# Swapping side chains on a nanobody against a DUF7673 protein

The starting design is a 116-residue nanobody, modelled against a DUF7673 domain-containing protein from Rhodanobacter. It sits on a largely helical surface, making contact through all three CDR loops.

Target, possibly one domain of the protein: MAIPDLSVIISAPAEHDPTQPTPEELAAMHHLAEVALGNSGQASRCANFLLAWADADSFGAYDPTDIWACDPTVIRDTVTVFGLIARVSECPELLDPTIRDELAAIATKWRR

Starting nanobody: EVQLVESGGGLVQAGGSLRLSCAASGSISSAITVGWYRQAPGKQRVVVASIIRRGYKKYSNSVKGRFTISRDNAKNTVYLQMNSLKPEDTAVYYCWLLDTDFRDYWGQGTQVTVSS

Computed backbone of the complex, before any changes:
């Protein structure tokens, strides 16, 4: 069975390698990680999103209604990163090895 | 702590095959990701193949269709079957494992040399 090319459906600019994050997508990933490490009321919701992307079997699934309790910038970045997830089908630590330390800290803080 | 030991590297002619093995001292079934990286001379270490959650396998475009990653959890071993080898596949190949604390572990590397 052929799988459609999701890079065509969830497009990045034509000159960009569709298997790689854009600068905007990278910034969104790291902003969510920064929020997850902070003390705001939305920190756990950003953590749930990132950890579920990394490994929902270990860290639990993400409840999409968590976005209702987030600031507009976090909402925008969550949507941006979900588009990235759909386009590349890759775990965050493989897309950008520099996020691994942040994910480790997030996991330590929020692991149930 | 997990220790990883690669084997199966060597010299092979273009078009040939090699099978790399990576023996782990700890359980690989609890790892978030296991995989293979390679580093050609003068270049950065890059991902070749990985097994992520639910057994989903990913390959770089340069090896897709030629390389197959697999694992045997009972033997705590990860494999890379490399077919149709090309001179540009020449590199040191590293086994890699990421645990649930996002701690990565690397093997010492095994040299693969593909002559024309």
């Amino acid at each position: 069975m052929a799988i459609p090319d999701l890079s065509v459906i969830i497009s990045a600019p034509a000159e960009h390698d569709p298997t790689q994050p854009t600068p905007e997508e990278l910034a969104a990933m790291h902003h969510l990680a920064e929020v997850a490490l902070g003390n705001s009321g939305q920190a756990s919701r950003c953590a749930n999103f990132l950890l579920a992307w990394a490994d929902a079997d270990s860290f639990g699934a993400y409840d999409p209604t968590d976005i209702w309790a987030c600031d507009p910038t976090v909402i925008r970045d969550t949507v941006t990163v979900f588009g990235l997830i759909a386009r590349v089908s890759e775990c965050p630590e493989l897309l950008d090895p520099t996020i691994r330390d942040e994910l480790a800290a997030i996991a330590t803080k929020w692991r149930r | 702590e997990v220790q990883l030991v690669e084997s199966g590297g060597g010299l092979v002619q273009a078009g040939g095959s090699l099978r790399l093995s990576c023996a782990a001292s700890g359980s690989i079934s609890s790892a978030i990701t296991v995989g293979w990286y390679r580093q050609a001379p003068g270049k950065q270490r890059v991902v070749v193949a990985s097994i992520i959650r639910r057994g989903y396998k990913k390959y770089s475009n340069s090896v897709k269709g030629r390389f197959t990653i697999s694992r045997d959890n009972a033997k705590n071993t990860v494999y890379l079957q490399m077919n149709s080898l090309k001179p540009e596949d020449t590199a040191v190949y590293y086994c890699w494992l990421l645990d649930t604390d996002f701690r990565d572990y690397w093997g010492q590397g095994t040299q693969v040399t593909v002559s024309s």

Numbering runs sequentially along each chain, without an antibody scheme. The structures are computed, and the effect of each swap is inferred from how a model rates the interface, so nothing here is measured.

In CDR1, the binder's I32 rests on target D55 and F59. In CDR2, its R54 and K58 form salt bridges with target D57 and E90. CDR3 sets F102 against target L51, A54, F59, L103 and A104, while the binder's D101 and D104 pair with target R111 and R100.

## 1. T33R/K58S/D104E

Q: What happens with T33R/K58S/D104E, a swap in each CDR?

A: The variant is predicted to improve binding and becomes the best design so far. Binder T33 only grazed target E93 and L94, whereas arginine reaches E90 for a salt bridge and packs on C91 and L94. Binder S58 keeps a hydrogen bond to E90 but gives up lysine's salt bridge and backbone bonds. Binder E104 retains the bridge to target R100 and adds packing. Longer reach at 33 and 104 may help, though no swap can be credited alone.

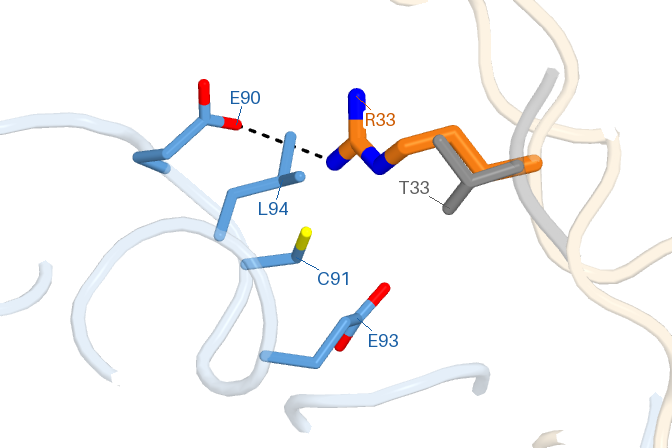
T33R beside target E90, C91, E93 and L94, with the old side chain gray, the new one orange and target residues blue. Only one of the repeated predictions is pictured each time, with dashes for its possible hydrogen bonds; a bond that most other predictions lack is treated as absent in the text.

## 2. R54I/S58A/F102W

Q: How does R54I/S58A/F102W, spanning CDR2 and CDR3, fare?

A: It is predicted to impair binding severely, and the model cannot place the nanobody reliably. Isoleucine cannot make binder R54's salt bridge to target D57, and alanine lacks the hydroxyl that bonded to target E90. Tryptophan may also be too large for binder F102's hydrophobic site.

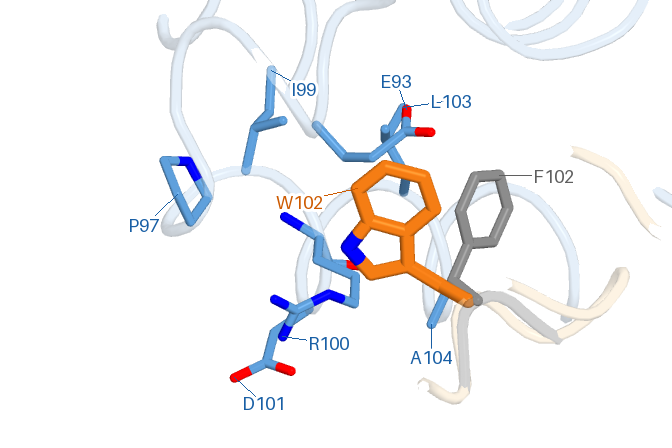
F102W laid onto the earlier design's pose, near target E93, R100, L103 and A104.

## 3. S50D/R53N/W96H

Q: What about the polar replacements in S50D/R53N/W96H?

A: Together they are predicted to impair binding. Binder D50 puts a negative charge near target E90, and binder R33 loses its contacts with E90 and C91. Binder N53 offers target D55 a hydrogen bond in place of a salt bridge, while H96 loses tryptophan's light touch on target L94. Charge repulsion plausibly contributes.

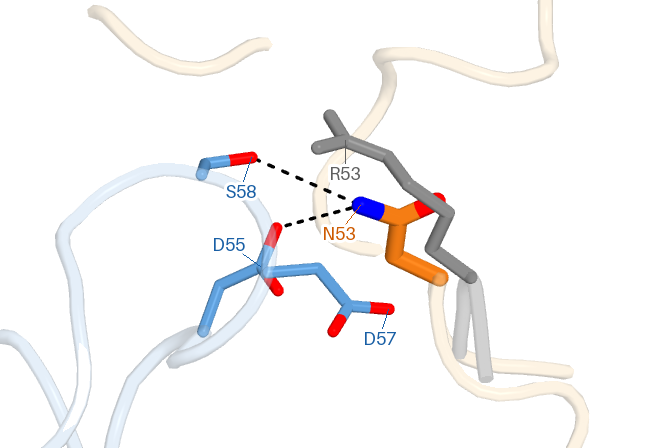
R53N with target D55, D57 and S58.

## 4. R54Y

Q: What does R54Y do on its own in CDR2?

A: This swap is predicted to impair binding sharply, leaving no convincing docked arrangement. Binder R54 paired with target D57, and tyrosine has no positive charge to offer. Since nothing else changes, the result suggests that this salt bridge is an anchor.

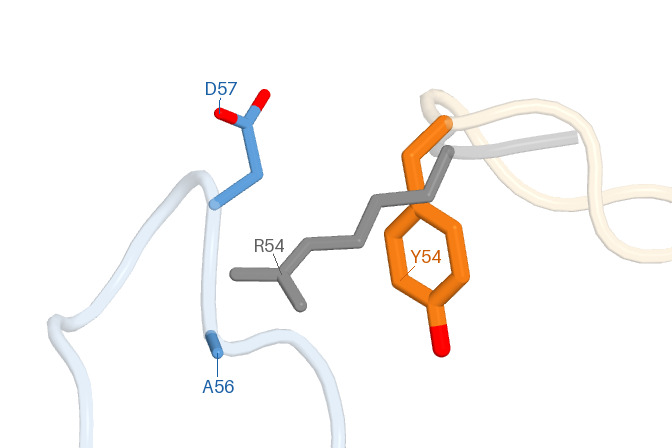
R54Y beside target A56 and D57.

## 5. R33K/L98A

Q: How does R33K/L98A, in CDR1 and CDR3, compare?

A: The pair is predicted to impair binding heavily, and the placement becomes uncertain. Lysine keeps the charge that binder R33 presented to target E90, but lacks arginine's broad, flat tip. Alanine removes most of the binder side chain that lay against target E93. Either loss could be responsible.

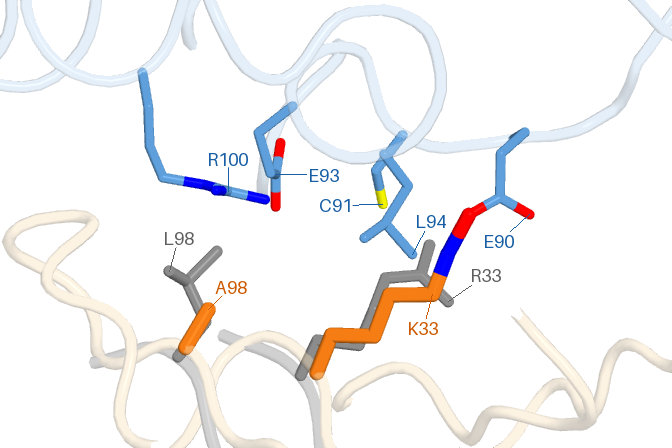
R33K/L98A with target E90, C91, E93, L94 and R100.

## 6. D101F

Q: What follows when D101F puts a ring in CDR3?

A: The swap is predicted to impair binding, though the nanobody still docks. Binder D101 formed a salt bridge with target R111, while phenylalanine merely brushes target A104. So little packing apparently cannot repay the lost charge pair.

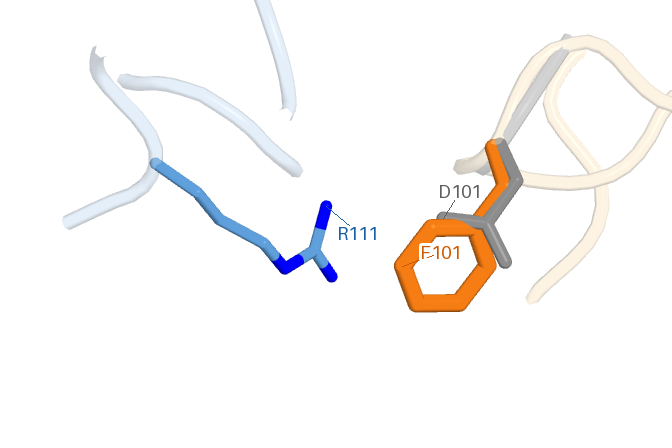
D101F and target R111.

## 7. T100W

Q: And T100W, one position earlier in CDR3?

A: Tryptophan is predicted to impair binding greatly, with no dependable fit emerging. Binder T100 hydrogen-bonded to target R111 through its backbone. Tryptophan has the same backbone atoms, so the likelier problem is bulk that keeps the loop from settling.

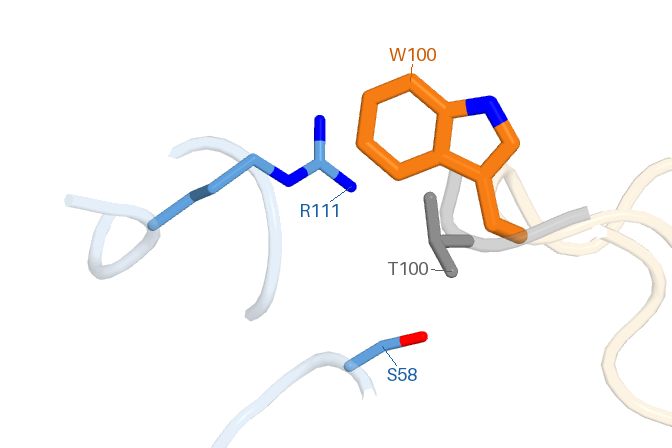
T100W near target S58 and R111.

## 8. I32F/R53K/L98V

Q: What comes of I32F/R53K/L98V, touching all three loops?

A: On balance, it is predicted to impair binding. Binder F32 adds packing on target F59, but K53 trades arginine's salt bridge with target D55 for a hydrogen bond to the backbone of target A52. The shorter binder V98 loses steady contact with target E93, and binder F102 slips off target L51. These losses seem to outweigh the gain.

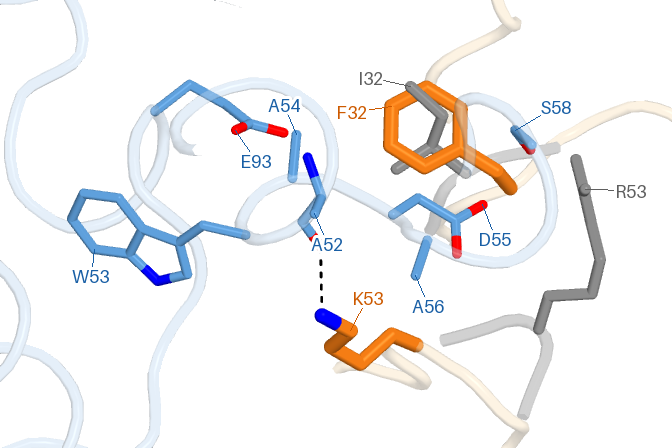
I32F/R53K with target A52, W53, A54, D55, S58 and E93.

## 9. K57T/T100V

Q: How does the design respond to K57T in CDR2 with T100V in CDR3?

A: The combination is predicted to improve binding, and both swaps carry forward. Binder position 57 has no lasting target contact before or after. Binder V100, about the size of threonine, preserves the backbone hydrogen bond to target R111, while binder F102 stops packing on target R100. The contacts do not explain the gain or say which swap supplies it.

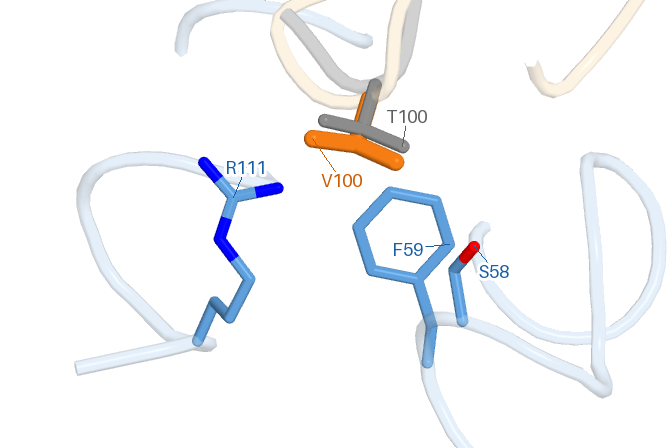
T100V near target S58, F59 and R111.

## 10. I52T

Q: What is the effect of I52T in CDR2?

A: Threonine is predicted to improve binding and joins the best design so far. Both side chains only skim target C91, and binder R53 loses its packing on target D57, so no new contact accounts for the result. A smaller, more polar residue may simply sit more comfortably here.

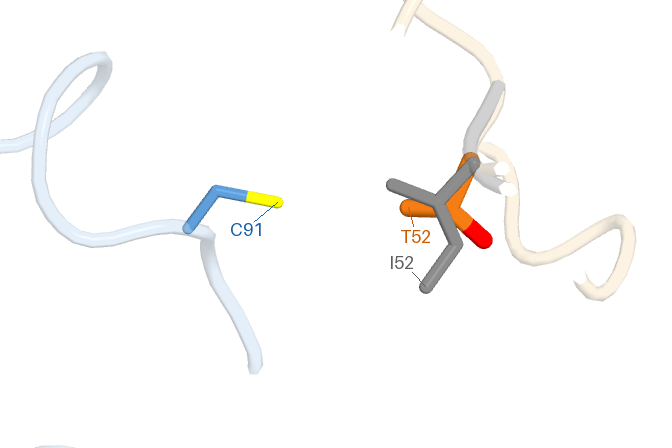
I52T beside target C91.

## 11. R33L/E104R

Q: Where does R33L/E104R, in CDR1 and CDR3, lead?

A: It is predicted to impair binding drastically, and the model finds no clear way to dock it. In the best design so far, binder R33 now bridges to target E93, bonds to the backbone of A54 and packs on C91. Leucine can make neither polar contact. Meanwhile, binder R104 would face target R100 with a like charge where there was a salt bridge.

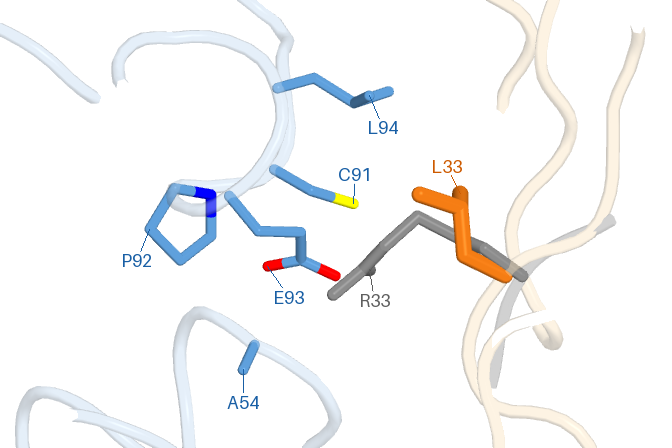
R33L with target A54, C91, P92, E93 and L94.

## 12. T52L

Q: What does leucine do at CDR2 position 52, in T52L?

A: It is predicted to impair binding by a wide margin. Yet binder L52 packs on target C91, which threonine hardly touched, and binder R53 regains its packing on target D57. The contacts leave the drop unexplained. Perhaps the position prefers a side chain that branches close to the backbone, as threonine and isoleucine do.

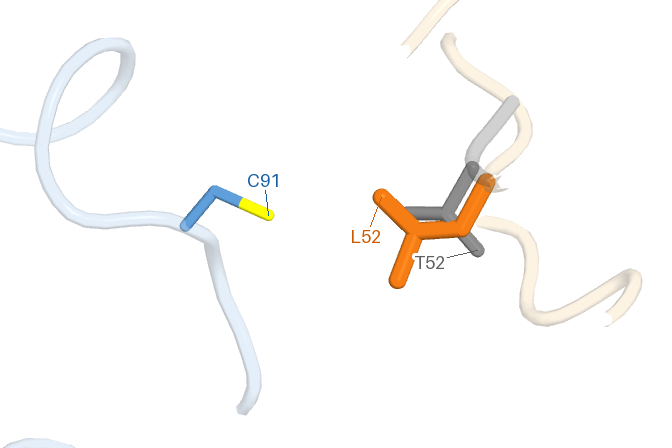
T52L beside target C91.

## 13. L98H

Q: How does L98H play out in CDR3?

A: Histidine is predicted to impair binding badly, leaving the complex unresolved. Binder L98 packed against target E93, and a flat, polar ring may fit that spot poorly. Alanine and valine also appeared here in poorer variants, but only histidine is tested alone.

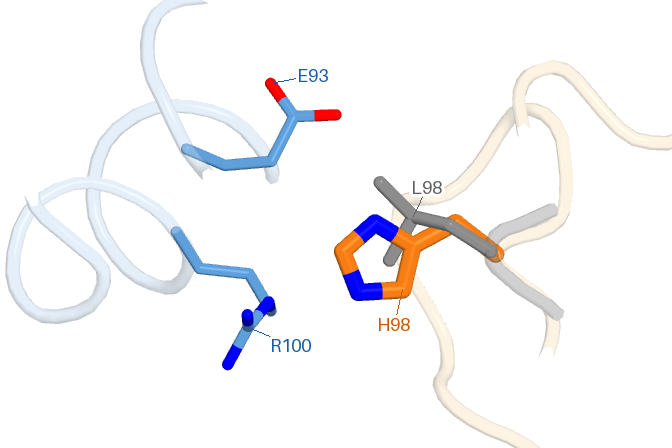
L98H near target E93 and R100.

## 14. R33T/S50D/F102I

Q: What if the starting threonine returns as part of R33T/S50D/F102I?

A: The trio is predicted to impair binding steeply, with no trustworthy placement. Binder T33 cannot make arginine's bridge to target E93, and D50 would again bring negative charge toward target E90. Isoleucine keeps binder position 102 hydrophobic but lacks the ring that spanned its site. The effects cannot be separated.

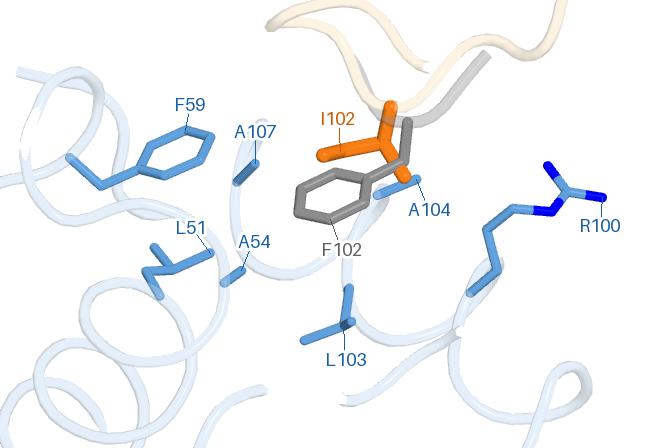
F102I laid onto the earlier design's pose, among target L51, A54, F59, L103, A104 and A107.

## 15. I32V/R54Q/E104L

Q: How does I32V/R54Q/E104L, with one swap per loop, turn out?

A: These swaps are predicted to impair binding profoundly, and docking becomes unreliable. Valine trims the binder side chain resting on target D55. Binder Q54 and L104 are both neutral, so neither can keep its predecessor's salt bridge, to target D57 and R100 respectively. Losing those charge pairs is a plausible cause.

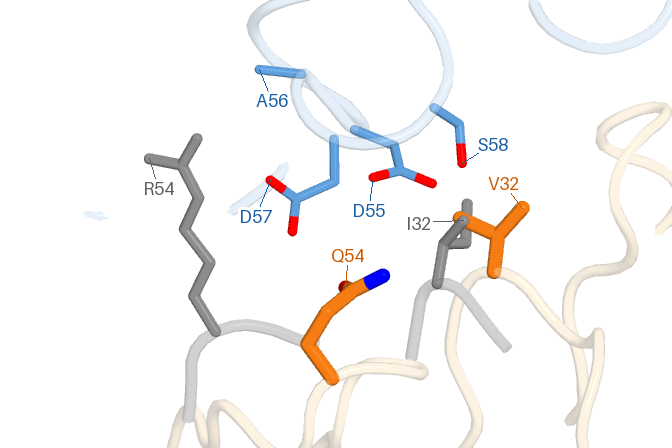
I32V/R54Q with target D55, A56, D57 and S58.

## 16. R33I/F102M

Q: What do the hydrophobic residues of R33I/F102M bring to CDR1 and CDR3?

A: They are predicted to impair binding strongly, and no credible complex forms in the model. Isoleucine lacks the polar tip that binder R33 used on target E93 and A54. Flexible methionine may fill binder F102's site less snugly than a rigid ring.

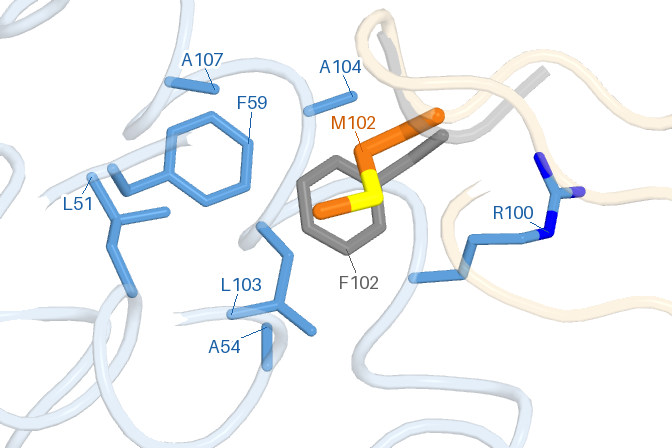
F102M laid onto the earlier design's pose, among target L51, A54, F59, L103, A104 and A107.

## 17. F102Q

Q: What does F102Q do alone in CDR3?

A: Glutamine is predicted to impair binding severely, with the nanobody's position left in doubt. Binder F102 nestled among target L51, A54, F59, L103, A104 and A107. A polar amide would find few partners among those side chains, which suggests that hydrophobic packing here is central.

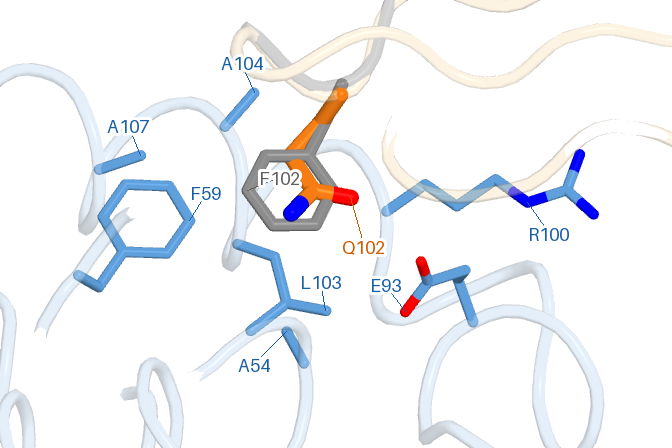
F102Q with target A54, F59, L103, A104 and A107.

## 18. R33H/V100L/F102W

Q: What is the result of R33H/V100L/F102W, across CDR1 and CDR3?

A: This variant is predicted to impair binding greatly and yields no reliable arrangement. Binder H33 is shorter than arginine and mostly neutral, making it a poorer partner for target E93. Binder L100 and W102 add bulk near target R111 and the hydrophobic site. Crowding is possible, but no swap is isolated.

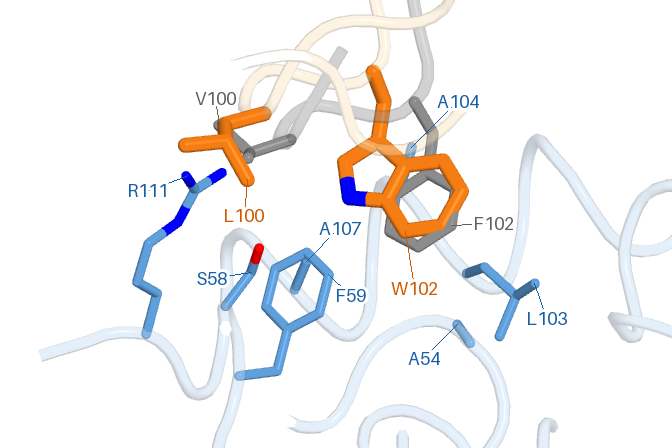
V100L/F102W with target A54, S58, F59, L103, A107 and R111.

## What this target wants

The best design overall comes from variant 10 and carries T33R/I52T/K57T/K58S/T100V/D104E. It is predicted to bind far better than the start, although confidence in its interface is only moderate.

Final nanobody: EVQLVESGGGLVQAGGSLRLSCAASGSISSAIRVGWYRQAPGKQRVVVASITRRGYTSYSNSVKGRFTISRDNAKNTVYLQMNSLKPEDTAVYYCWLLDVDFREYWGQGTQVTVSS

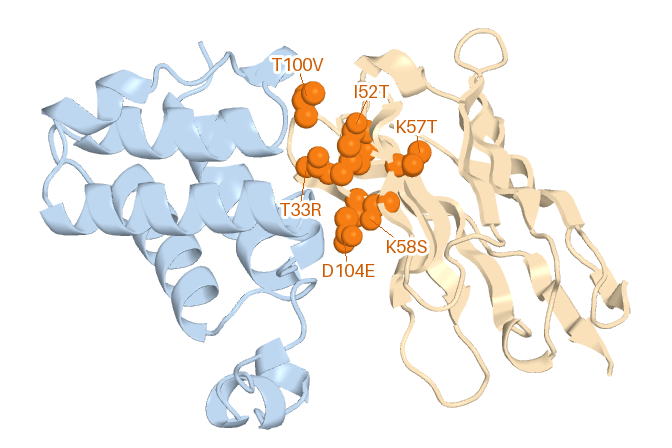
The final complex, with the target pale blue, the binder pale orange and side chains that differ from the start as orange spheres.

The predictions favor a hydrophobic anchor surrounded by matched charges. Binder F102 fills the site lined by target L51, A54, F59, L103, A104 and A107, while binder R54 pairs with target D57 and binder D101 with target R111. Single swaps support each of these, and also leucine at binder 98, against target E93.

They also favor binder R33 near target E90 and E93, R53 near target D55, and E104 opposite target R100, though these positions only ever changed alongside others. Compact residues suit binder positions 52 and 100, with threonine and valine in the best design.

The changes to avoid, by these predictions, are a polar residue at binder 102, leucine at 52, tryptophan at 100 and the removal of charge from 54 or 101. With less certainty, they also discourage an acid at binder 50 or a positive charge at 104, where each would meet a like charge on the target.